Designing a minibinder against a glycosyl transferase family 3 N-terminal domain-containing protein from Gammaproteobacteria

Target sequence: MQDDDIMTGEMLVEAVENQLADGNPIKVKETLMRLVMTGTPREEAIEMIACALSVEVFDVAKNEGEFNLKRYSENLDALPEMPWEADV

Starting binder sequence: PSEREVLQEIERLAAKILRDIDSGGDPSPAMILILRLLPHYPKDPDVARGILERLKRAVEARARQGRVKRLDLRLFYLFLIMARQILAQ

Modelled complex:
């Protein structure tokens, strides 16, 4: 079994850039613009969006979940807060 | 695989996370592989928790030295949250 099929941090950032280029989901572009306009450098905003995406990707990658668009959208709205990191 | 073999693989992957951080590689694949192994290690979750806690301290020490990329540290904390949830089931 090849390890090159496993999601990486670089692939998460690329996935966010692809979502922006495609305009799908539109919430990603809306979130990026909100974060940048409220003071977050674009590179950091992309990383924050990648963190929200990672919740869904890790669930899928560990074979226990499906991509949940509603949860992704809610987590995007919370940025720059990351409520899934509570109690770490 | 036996529970001993699963534990040994978890230890190896935890060490690999640190090596990937130290070499500028990507520690995410090893994190995911641990998450896939943990549901199949019911013997004693406190042993697995101990491995995770030692790993957390080692990653945080590297982060204080500026040696962990910002995204990798956040993914690592997500990994810890998910791992702890699995062990609590």
């Amino acid at each position: 079994m090849q390890d090159d099929d496993i999601m990486t941090g670089e692939m998460l950032v690329e996935a966010v850039e692809n979502q922006l280029a495609d305009g799908n989901p539109i919430k990603v572009k809306e979130t990026l613009m909100r974060l940048v306009m409220t003071g977050t450098p674009r590179e950091e905003a992309i990383e924050m969006i990648a963190c929200a995406l990672s919740v869904e990707v890790f669930d899928v990658a560990k074979n226990e979940g499906e991509f949940n668009l509603k949860r992704y959208s809610e987590n995007l709205d919370a940025l720059p807060e990351m409520p899934w990191e509570a109690d770490v | 695989p036996s529970e001993r073999e699963v534990l040994q693989e978890i230890e190896r992957l935890a060490a690999k996370i640190l090596r990937d951080i130290d070499s500028g590689g990507d520690p995410s694949p090893a994190m995911i592989l641990i998450l896939r192994l943990l549901p199949h290690y019911p013997k004693d979750p406190d042993v697995a928790r101990g491995i995770l806690e030692r790993l957390k301290r080692a990653v945080e020490a590297r982060a204080r030295q500026g040696r962990v990329k910002r995204l990798d540290l956040r993914l690592f904390y997500l990994f810890l949250i998910m791992a702890r949830q699995i062990l609590a089931q």

All structures and changes in binding described here are predictions, not measurements.

1. How does predicted affinity change with the binder mutation p.Leu78Ala? It rises, and the variant becomes the running best. On helix 4, Leu78 lies against target Ser54, Val55 and Phe58. Alanine touches only Phe58, while binder Phe79 replaces Leu75 against that ring. Leucine may be too bulky here for the helix to settle well.

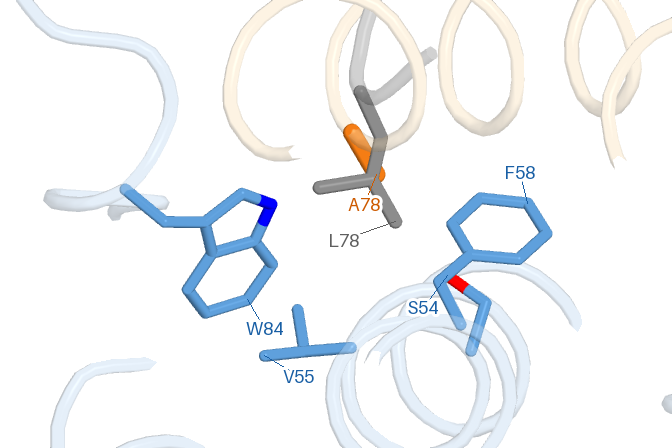
The p.Leu78Ala site, with the old side chain gray, the new one orange and target Ser54, Val55, Phe58 and Trp84 blue. Throughout, dashed lines are the polar contacts of just the one model drawn; the text follows the consensus of the predictions, so the two can differ.

2. Does p.Arg70Lys strengthen the binder's hold on the target? No, predicted binding weakens, so arginine stays. Arg70, on helix 4, rests against target Glu44 and forms a salt bridge with Glu47. The lysine variant cannot be placed reliably on the target, suggesting that arginine's reach or broad guanidinium group matters as well as its charge.

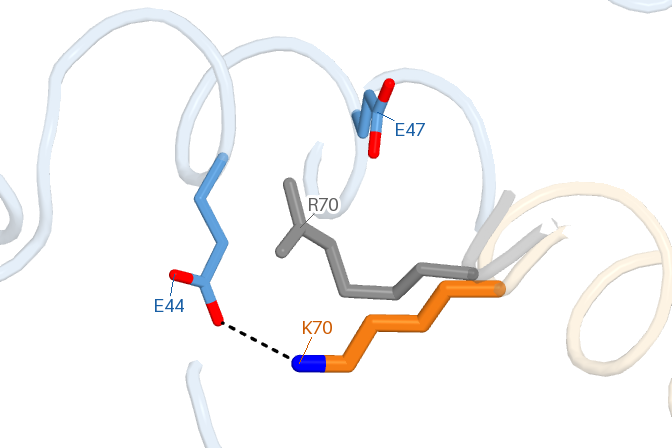
The p.Arg70Lys site beside target Glu44 and Glu47.

3. Does the p.Ser28Phe variant lose affinity? No, it makes a large predicted gain and is carried forward. Ser28, on helix 2, touches only target Thr8. Phenylalanine also reaches Met7, Gly9, Leu12, Ser54, Val57 and Phe58, apparently filling a largely nonpolar pocket that serine leaves empty.

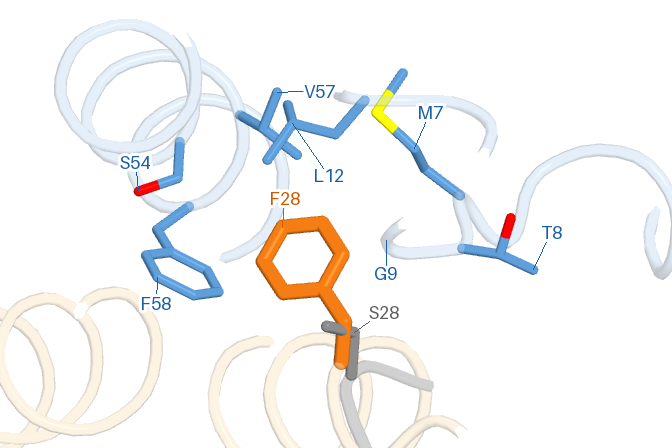
The p.Ser28Phe site among target Met7, Thr8, Gly9, Leu12, Ser54, Val57 and Phe58.

4. Which binds more strongly, p.Phe28His or the running best? The running best, by a wide predicted margin, so Phe28 remains. Histidine adds a hydrogen bond to the backbone of target Met7 but loses Gly9, Ser54 and Val57. A smaller, more polar ring probably fills this pocket poorly.

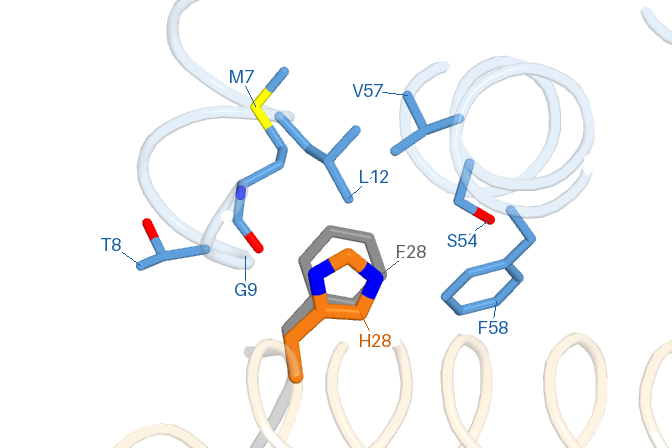
The p.Phe28His site with target Met7, Gly9, Leu12, Ser54, Val57 and Phe58.

5. What happens to predicted affinity with p.Arg74Lys/p.Tyr77Gln? It holds about steady, and neither helix 4 mutation is kept. Lys74 retains arginine's contacts with target Cys51 and Met82 but loses Met48 and the salt bridge to Glu44. Gln77 touches target Val88, as tyrosine does, and adds Glu85 and Ala86, with a hydrogen bond between its backbone and that of Ala86. These gains and losses may cancel.

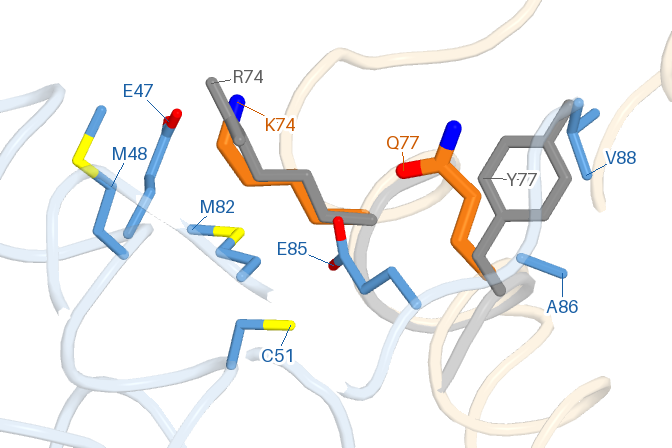
The p.Arg74Lys/p.Tyr77Gln sites with target Met48, Cys51, Met82, Glu85, Ala86 and Val88.

6. Does p.Leu35Trp tighten binding? No, modelled binding gets weaker, and the mutation is dropped. Leu35, on helix 2, touches target Phe58. Tryptophan keeps that contact, hydrogen-bonds to the Phe58 backbone and reaches Lys62. However, binder Ala78 loses target Phe58, and binder Met82 loses target Asp59 and Lys62, as though the large ring crowds out helix 4.

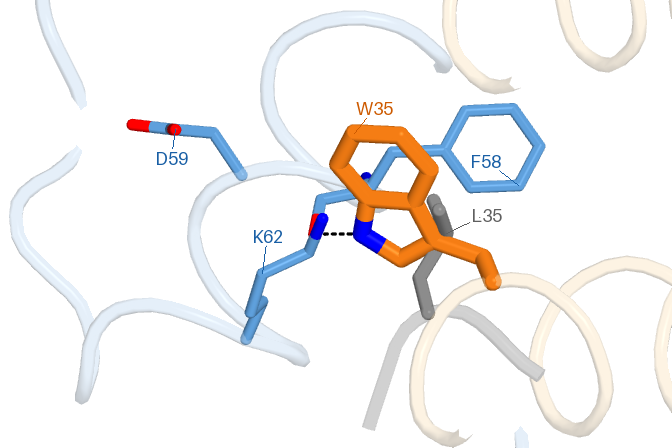
The p.Leu35Trp site beside target Phe58, Asp59 and Lys62.

7. Does p.Asp26Asn cost affinity? Yes, the predicted loss is large, so aspartate stays. Asp26, in a binder loop, touches target Thr8 and hydrogen-bonds to the Gly9 backbone. Asparagine bonds to the Met7 backbone instead, and binder Phe28 loses target Gly9, Leu12 and Ser54. The aspartate's bond may help keep that ring seated.

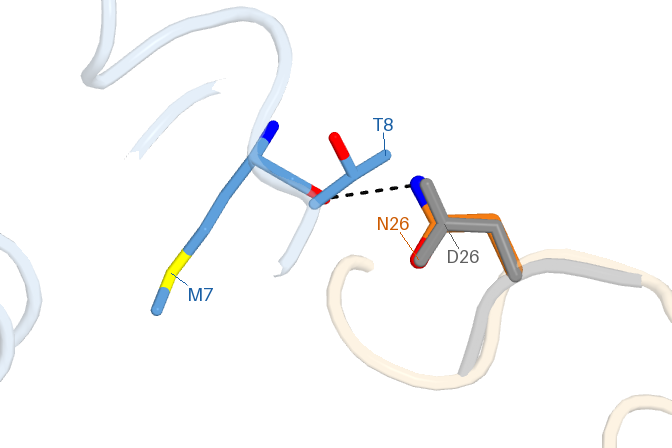
The p.Asp26Asn site with target Met7 and Thr8, the old binder overlaid on the new pose.

8. How does p.Arg74Ile rank against the running best? The running best is predicted to bind far more strongly and is retained. Arg74 pairs with target Glu44 and lies along Met48, Cys51 and Met82, whereas the isoleucine variant yields no dependable bound structure. A short, uncharged side chain probably cannot serve this mixed acidic and nonpolar surface.

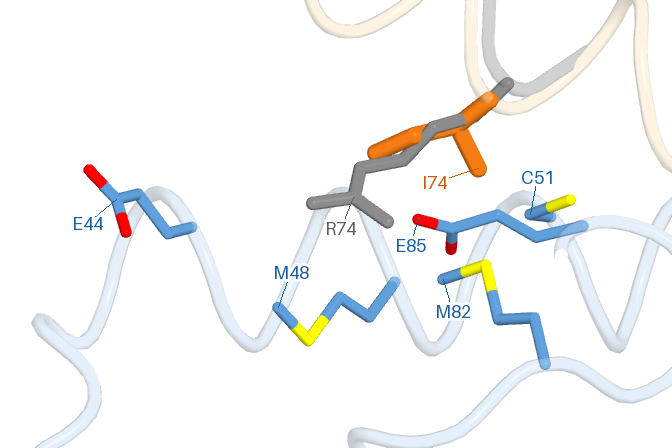
The p.Arg74Ile site with target Glu44, Met48, Cys51, Met82 and Glu85.

9. How does predicted affinity respond to p.Leu35Ile/p.Ala78Val? It rises, and both mutations join the running best. Both old residues touch only target Phe58. Ile35 adds target Ala61 and Lys62, while Val78 adds target Val55 and Trp84. These compact, branched side chains seem to extend the packing without crowding, though neither can be credited alone.

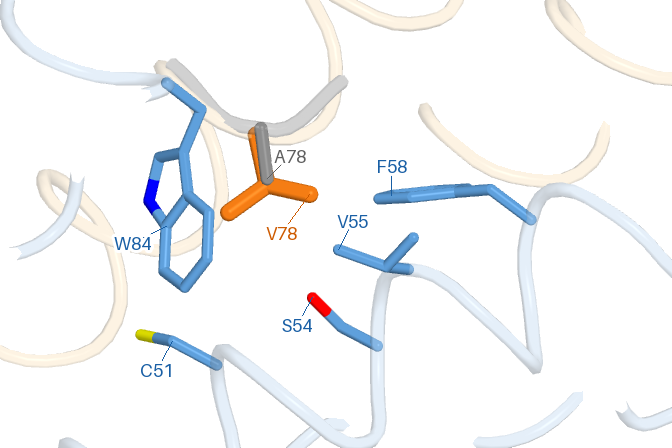
The p.Ala78Val site with target Cys51, Ser54, Val55, Phe58 and Trp84.

10. Does p.Arg70Met/p.Leu75Phe give the binder a firmer hold? No, computed binding weakens, and the pair is set aside. Met70 makes no lasting contact, giving up arginine's salt bridges to target Glu44 and Glu47. Also on helix 4, Phe75 keeps leucine's contacts with target Leu12 and Cys51 and adds Gly9, Ala50 and Ser54. The lost charge pairing may outweigh the added packing, but the two effects are not separated.

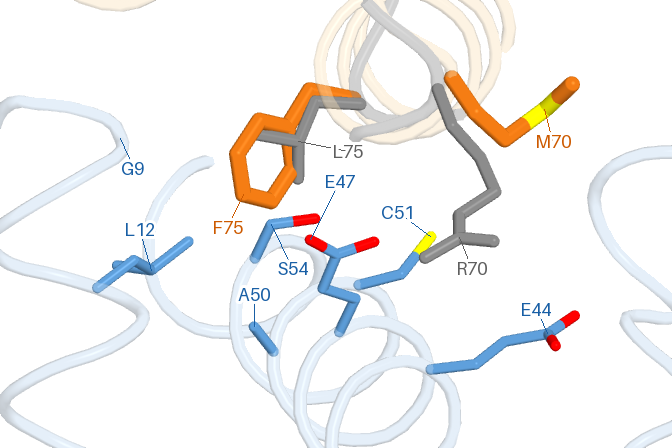
The p.Arg70Met/p.Leu75Phe sites with target Gly9, Leu12, Glu44, Glu47, Ala50, Cys51 and Ser54.

11. Does the p.Ile35Lys/p.Tyr77Ile variant lose affinity? Yes, predicted affinity drops sharply, and neither mutation is kept. In the running best, Ile35 meets target Phe58, Ala61 and Lys62, and Tyr77 meets target Val88. The variant has no trustworthy placement, so its contacts cannot explain the drop. Repulsion between the new lysine and target Lys62 is one possibility, but either mutation could be responsible.

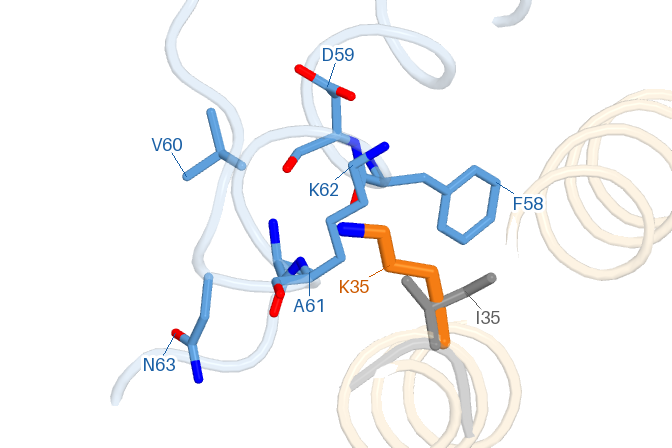
The p.Ile35Lys site with target Phe58 through Asn63, the variant overlaid on the earlier design's pose.

12. Which holds the target more strongly, p.Pro29Ala or the running best? Neither, as the predictions look equivalent, and proline stays. Pro29, on helix 2, touches target Ile6 and Thr8, while alanine keeps only Ile6. Binder Asp26 gains a hydrogen bond to the backbone of target Glu10, which may compensate.

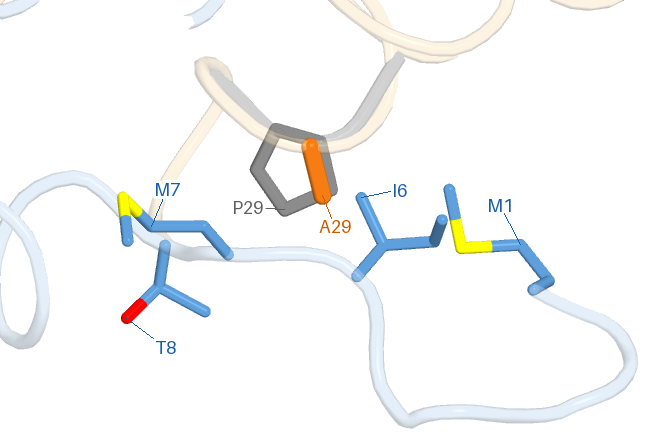
The p.Pro29Ala site with target Met1, Ile6, Met7 and Thr8.

13. What does p.Lys56Leu do to predicted affinity? It leaves it about level, and the running best stands. Lys56, on helix 3, only grazes target Val88, and leucine finds no consistent partner. The position appears too peripheral for this swap to matter.

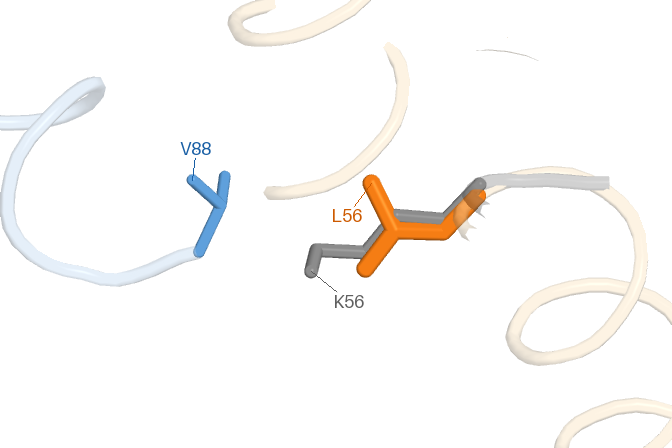
The p.Lys56Leu site with target Val88.

14. Does p.Met82Thr strengthen binding? No, predicted binding stays roughly where it was, and methionine is retained. Binder Met82, on helix 4, touches target Phe58 and Asp59. The shorter threonine keeps only Phe58, suggesting that the Asp59 contact contributes little.

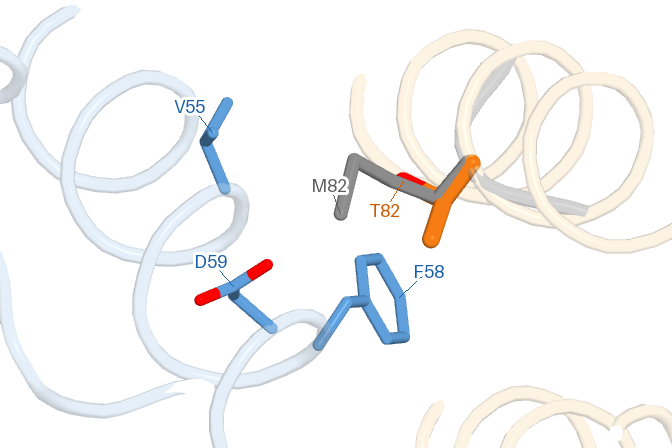
The p.Met82Thr site with target Val55, Phe58 and Asp59.

15. Is affinity lost with p.Val78Leu? Yes, modelled affinity falls, so valine stays. Leucine keeps valine's contacts with target Val55, Phe58 and Trp84 and adds Ser54, while binder Met82 loses target Asp59. Leucine has now ranked below both alanine and valine, which points to limited room here.

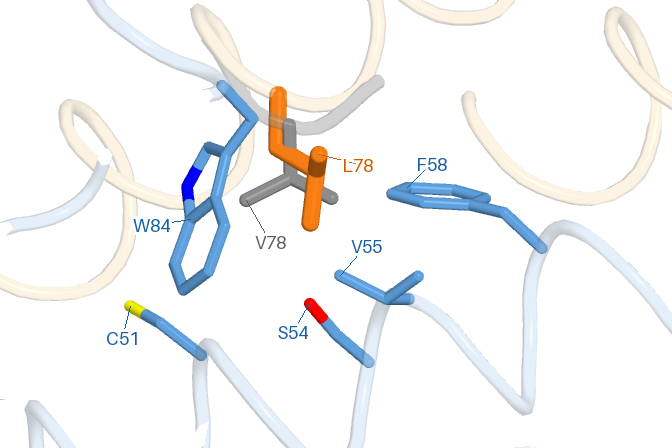
The p.Val78Leu site with target Cys51, Ser54, Val55, Phe58 and Trp84.

16. Between p.Asp26Ile and the running best, which binds more strongly? The prediction favors the running best, so Asp26 remains. Isoleucine still touches target Thr8, but the hydrogen bond to the Gly9 backbone disappears, and binder Ile32 loses target Met7. As with asparagine, losing that bond is a likely cause.

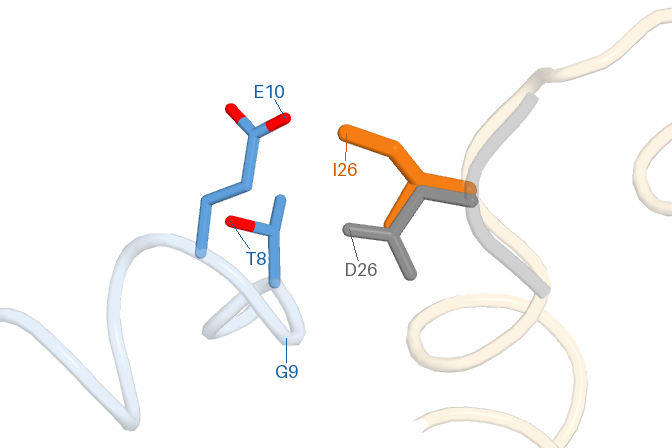
The p.Asp26Ile site with target Thr8, Gly9 and Glu10.

The best design overall is variant 9, which carries p.Ser28Phe/p.Leu35Ile/p.Leu78Val relative to the start. It is predicted to bind far more strongly than the starting binder, and its interface is modelled with confidence.

Final binder sequence: PSEREVLQEIERLAAKILRDIDSGGDPFPAMILIIRLLPHYPKDPDVARGILERLKRAVEARARQGRVKRLDLRLFYVFLIMARQILAQ

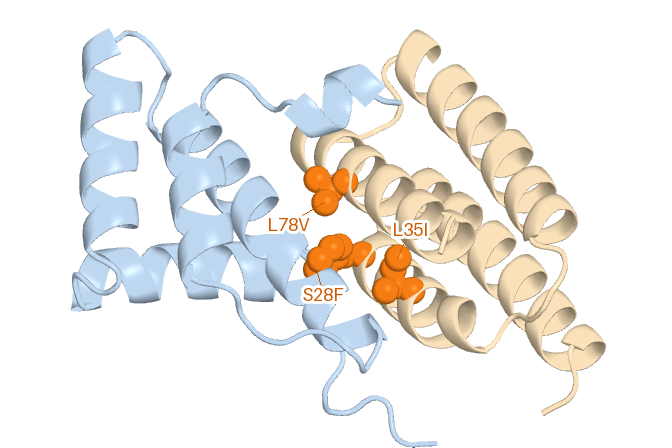
The whole final complex, with the target pale blue, the binder pale orange and the side chains that differ from the start as orange spheres.

The predictions favor a binder that gathers nonpolar side chains from helices 2 and 4 around target Phe58. Binder position 28 does best with phenylalanine, which reaches into the pocket lined by target Met7, Leu12, Val57 and Phe58. Binder positions 35 and 78 favor moderate size, with isoleucine and valine the best pairing tried. Polar anchors flank this core: binder Asp26 bonds to the backbone of target Gly9, and binder Arg70 and Arg74 bring long, positive side chains to the acidic patch at target Glu44 and Glu47. Binder positions 29, 56 and 82 tolerate the mutations tried, without gain.

The same predictions argue against serine or histidine at binder position 28, tryptophan at 35, leucine at 78, isoleucine at 74, lysine at 35 combined with isoleucine at 77, and replacing Asp26 or Arg70. Added bulk appears to help only where the target has room for it.